Biochemist: The target is a ribosomal subunit interface protein from Gilvibacter, possibly just one domain of it.

Target sequence: MRINYEYHDVASSEVLENFTQNKVQHILKRSDRITGVDVYFKVNDAQLARDRMTAGIRVELPGETLFAEAVNDEFQKSVAQATDELLVQLEKYKAKSANH

Starting nanobody, numbered sequentially along the chain: QVQLVESGGGLVQAEGSLRLSCLVSGDITEFVLMGWYRQAPGKQREFVARIATETIIKYADSVRGRFTISKDNSKKTLYLQMGSLQPEDTAVYYCRLVDLSSYWGQGTQVTVSS

Structural biologist: Every structure and effect here comes from comparing computed predictions, not from measurement.

Biochemist: In the binder's CDR3, S101 hydrogen bonds to target Q76. Does S101D tighten or loosen binding?

Structural biologist: It loosens it greatly, by the look of the prediction, and no reliable pose emerges. Aspartate may fit that bond poorly while offering little packing surface, and it brings negative charge near target E74.

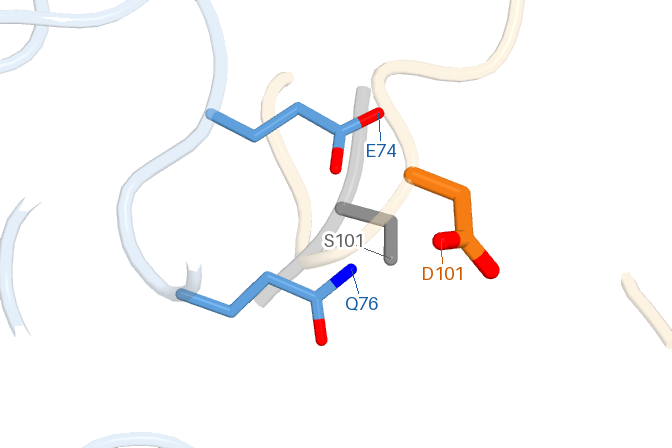
S101D laid onto the parent's pose near target E74 and Q76, with the old side chain gray, the new one orange and target residues blue. In every panel, a dashed line is a polar contact in that particular model; a bond that most other predictions lack is treated as absent in the text.

Biochemist: Binder L100 packs against target V15, L16, F19 and Q76, and forms backbone hydrogen bonds with F75 and Q76. Is L100W a gain or a loss?

Structural biologist: A large predicted loss, with the binder's placement uncertain. The indole is probably too bulky for the hydrophobic niche that leucine occupies.

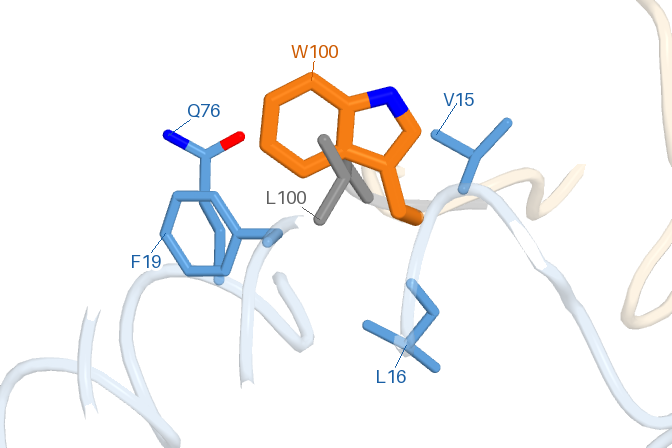
L100W with target V15, L16, F19 and Q76.

Biochemist: Explain briefly how L100P, at the same leucine, changes binding.

Structural biologist: It erodes predicted binding. Proline touches target V15, L16 and Q76 but misses F19, and both backbone bonds disappear. Binder E30 picks up target V15, while binder V32 loses V10. Proline's short reach and missing amide hydrogen plausibly explain the loss.

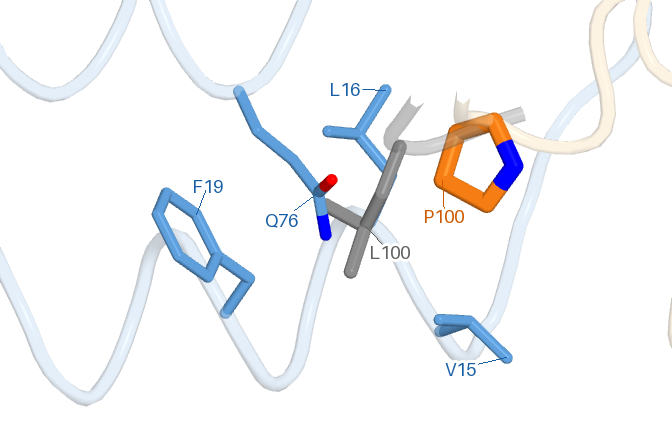
L100P with target V15, L16, F19 and Q76.

Biochemist: L33, in the binder's CDR1, rests against target V43. Does L33K bind less well than the parent?

Structural biologist: Yes, far less well in the prediction, which finds no convincing arrangement. A charged tip likely suits this nonpolar contact poorly.

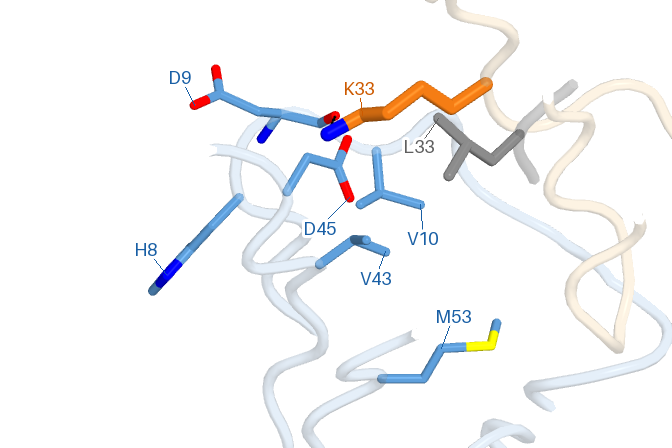
L33K with target H8, D9, V10, V43, D45 and M53.

Biochemist: Back at binder L100, beside target V15, L16 and F19, is binding tightened or loosened by L100Y?

Structural biologist: Sharply loosened, as modelled, with no trustworthy pose. Together with tryptophan, this suggests the niche cannot accommodate a large, flat ring.

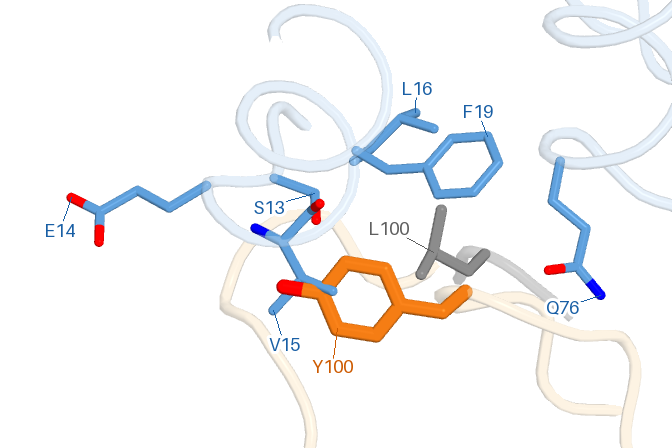
L100Y laid onto the parent's pose, with target S13, E14, V15, L16, F19 and Q76.

Biochemist: Binder R96, in CDR3, forms a salt bridge with target D51 and a hydrogen bond to the D73 backbone. Is R96P a gain or a loss?

Structural biologist: A heavy predicted loss, and the complex is poorly defined. Proline can make neither side-chain interaction and may distort the base of the loop, so I cannot separate chemistry from shape.

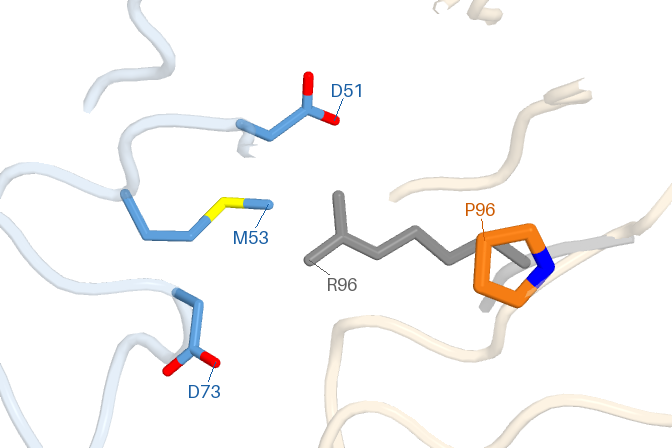
R96P laid onto the parent's pose, with target D51, M53 and D73.

Biochemist: What does L33P do, replacing the binder leucine that meets target V43?

Structural biologist: It severely erodes modelled binding, leaving no dependable pose. Like lysine, proline is probably a poor substitute for leucine's branched hydrocarbon, and it may also strain the backbone.

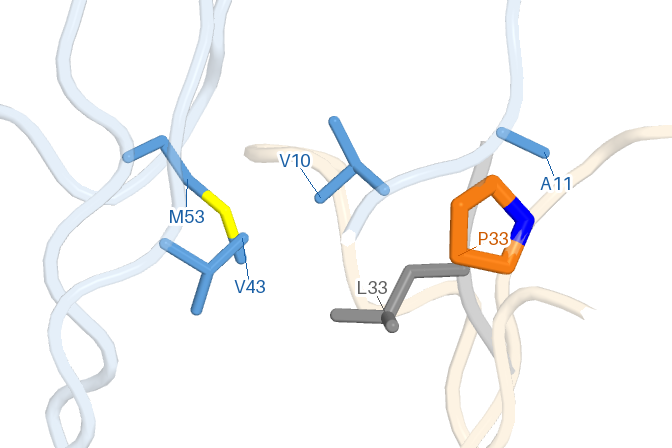
L33P laid onto the parent's pose, with target V10, A11, V43 and M53.

Biochemist: Binder V32, in CDR1, packs on target V10 and F75 and pairs its backbone with A11. Does V32L bind less well than the parent?

Structural biologist: Yes, that is the prediction, and its position on the target is unclear. Leucine is also hydrophobic, so valine's compact shape seems to matter.

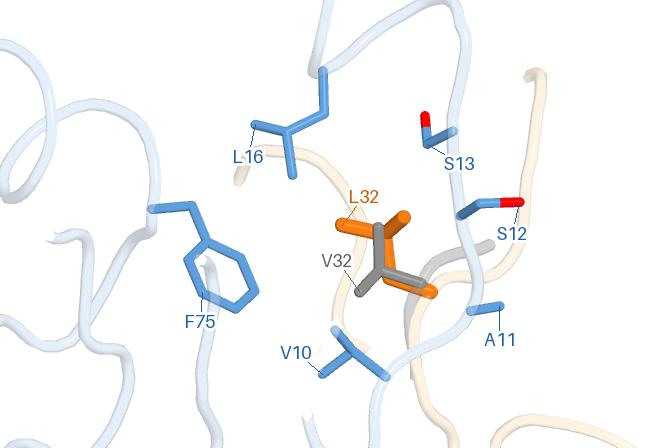
V32L with target V10, A11, S12, S13, L16 and F75.

Biochemist: The backbone of binder S102, in CDR3, hydrogen bonds to target E74. Does S102A tighten or loosen binding?

Structural biologist: It loosens it, going by the prediction, and the pose becomes doubtful. Alanine has the same backbone, so that contact doesn't explain the result. Perhaps the serine hydroxyl has a role of its own.

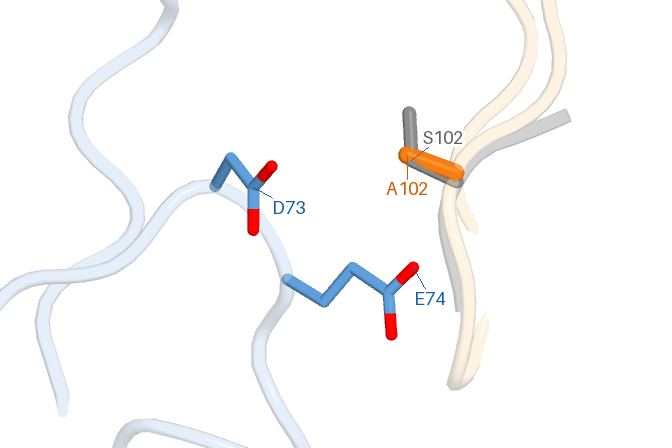
S102A with target D73 and E74.

Biochemist: Is S101N, at the binder serine bonded to target Q76, a gain or a loss?

Structural biologist: A large computed loss, without a settled pose. Asparagine is neutral, so charge alone is unlikely to explain the aspartate result. Their shared short, branched, polar shape seems unsuited here.

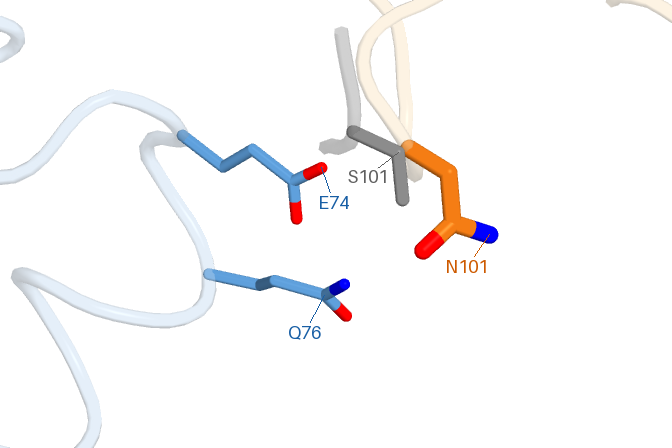
S101N laid onto the parent's pose, with target E74 and Q76.

Biochemist: Describe how S101Y, at that same serine, changes binding.

Structural biologist: It boosts predicted binding, and this design becomes the parent. The hydrogen bond goes, but tyrosine packs against target E74 and Q76. Its broad ring likely covers those long side chains well enough to outweigh the lost bond.

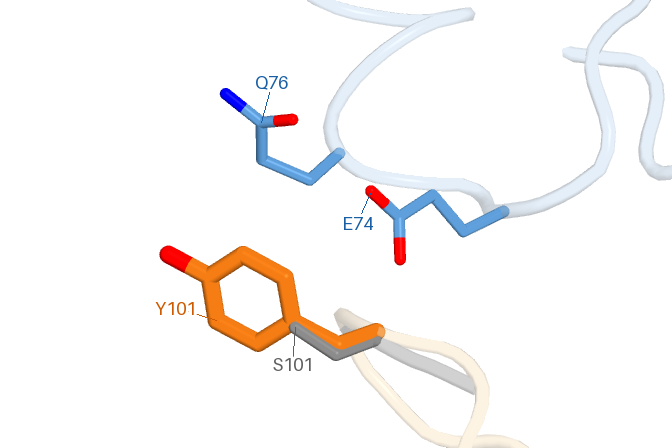
S101Y with target E74 and Q76.

Biochemist: In this parent, binder L100 touches target V15, F19 and Q76 and keeps its backbone bonds with F75 and Q76. Does L100D bind less well?

Structural biologist: Yes, it is expected to bind much less well, and no credible pose appears. Aspartate would presumably bury a charge among hydrophobic side chains while filling the space less completely.

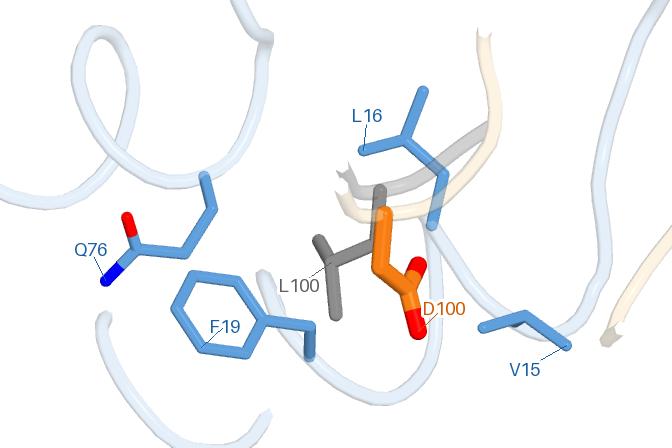
L100D laid onto the parent's pose, with target V15, L16, F19 and Q76.

Biochemist: Binder D99, in CDR3, hydrogen bonds to target S13. With D99F, is binding tighter or looser?

Structural biologist: Looser, according to the prediction. Phenylalanine packs on target V15, as does binder E30, but the S13 bond goes and binder L100 loses its backbone bond with F75. The ring may nudge the loop out of position, costing more than the added packing returns.

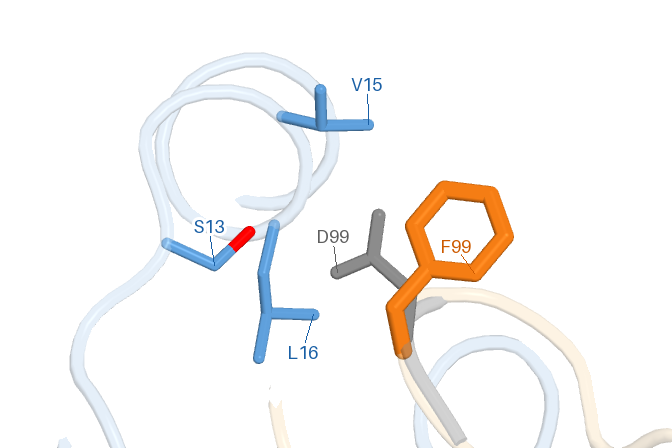
D99F with target S13, V15 and L16.

Biochemist: Binder S102 now hydrogen bonds to the target D73 backbone and packs on E74. Is S102D a gain or a loss?

Structural biologist: A predicted loss. Aspartate only grazes those two residues, and binder R96 also loses its bond to the D73 backbone. Repulsion from the acidic pair is plausible and, given the alanine result, so is the missing hydroxyl.

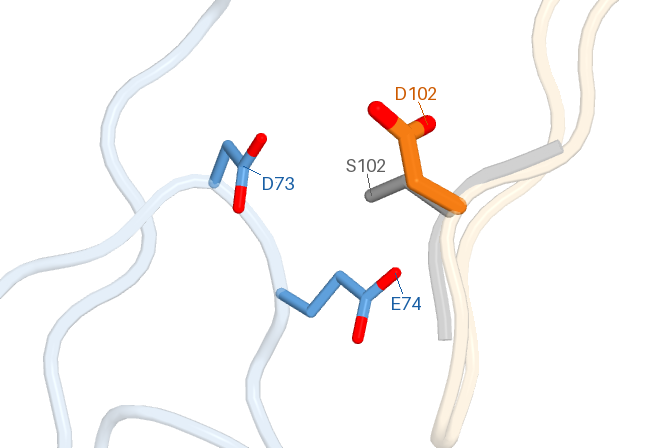
S102D with target D73 and E74.

Biochemist: How does D99A change binding, replacing the binder aspartate bonded to target S13?

Structural biologist: It strengthens modelled binding, so it joins S101Y in the parent. Alanine merely brushes target F75, while binder framework residue Y37 gains packing on target D51. The S13 bond is apparently dispensable. A small neutral residue may let the loop settle without phenylalanine's crowding, though the contacts don't establish that.

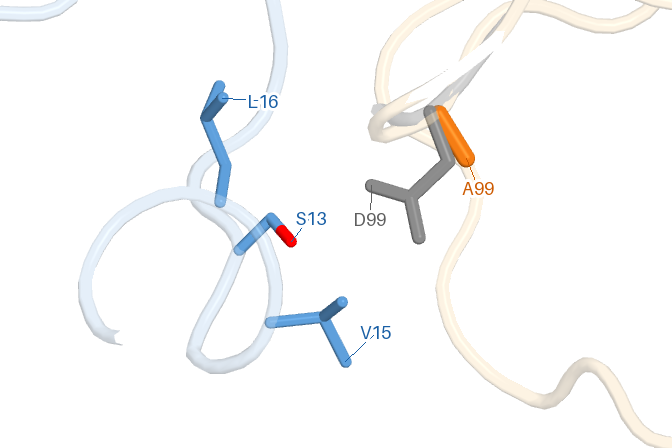
D99A with target S13, V15 and L16.

Biochemist: Binder Y101 lies against target E74 and Q76. Does Y101K bind less well than the parent?

Structural biologist: Yes, less well, as computed. Lysine packs only on E74. Binder L100 gains target L16, but binder R50 loses V43, R96 loses its bond to the D73 backbone, and S102 loses its backbone bond to E74. A thin, flexible chain probably supports the interface less well than the ring.

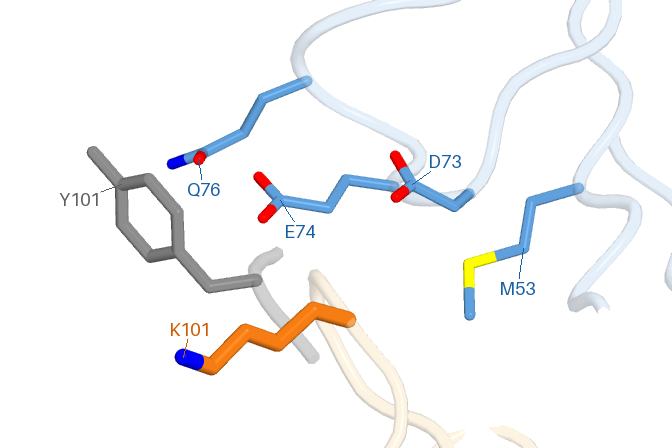
Y101K with target M53, D73, E74 and Q76.

Biochemist: And does Y101R, at the same tyrosine, tighten or loosen binding?

Structural biologist: It loosens it in the prediction. Arginine packs on target E74 and forms a salt bridge with it, yet the Q76 packing disappears, as does binder R50's contact with target V43. Covering both E74 and Q76 seems worth more than pairing charges.

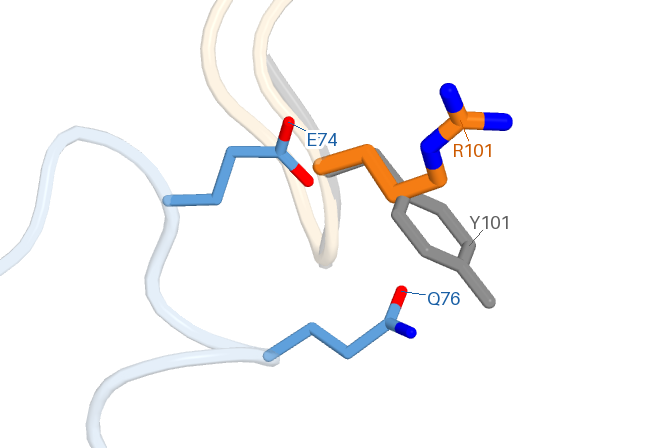
Y101R with target E74 and Q76.

Biochemist: Binder V32 still meets target V10 and F75, with its backbone bonded to A11. In this parent, is V32L a gain or a loss?

Structural biologist: A large predicted loss. Leucine keeps the A11 bond and F75 contact but trades V10 for S13. Binder L100 gains target L16, while binder Y37 loses both its hydrogen bond and its packing with target D51. The longer side chain may shift the binder enough to disturb that distant contact.

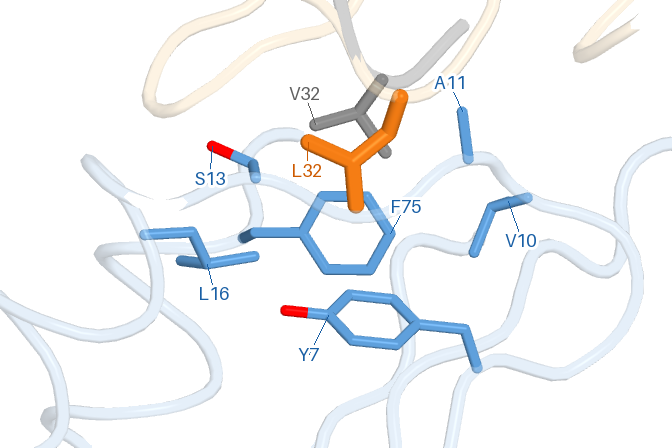
V32L with target Y7, V10, A11, S13, L16 and F75.

Biochemist: Which design is best overall?

Structural biologist: The one carrying D99A and S101Y. It is predicted to bind far better than the starting nanobody, with a confidently modelled interface.

Final sequence: QVQLVESGGGLVQAEGSLRLSCLVSGDITEFVLMGWYRQAPGKQREFVARIATETIIKYADSVRGRFTISKDNSKKTLYLQMGSLQPEDTAVYYCRLVALYSYWGQGTQVTVSS

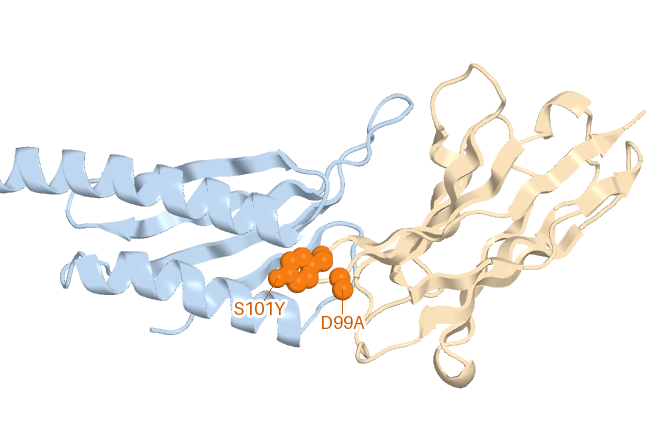
The whole final complex, with the target pale blue, the binder pale orange and the side chains at 99 and 101 as orange spheres.

Biochemist: What does this target want from a binder?

Structural biologist: The predictions favor closely fitted aliphatic side chains on its hydrophobic patches: binder L100 against target V15 and F19, V32 against V10 and F75, and L33 against V43. Backbone bonds from V32 to target A11 and from L100 to target Q76 accompany that packing.

Within CDR3, they favor a small neutral residue at 99, tyrosine at 101 across target E74 and Q76, and serine at 102 beside target D73 and E74. R96, which bonds to the D73 backbone, also looks worth keeping, although its D51 salt bridge is absent from the final model and only proline is compared with it. Binder V98 on target M53 and F75, Y37 on D51 and K58 paired with D45 also line the interface, but no mutation tests them.

The predictions disfavor large rings at 99 and 100, extra length at 32, proline at 33, 96 or 100, lysine at 33, aspartate at 100, and alanine or aspartate at 102. At 101, neither short acids and amides nor long positive side chains match tyrosine, even when a salt bridge forms.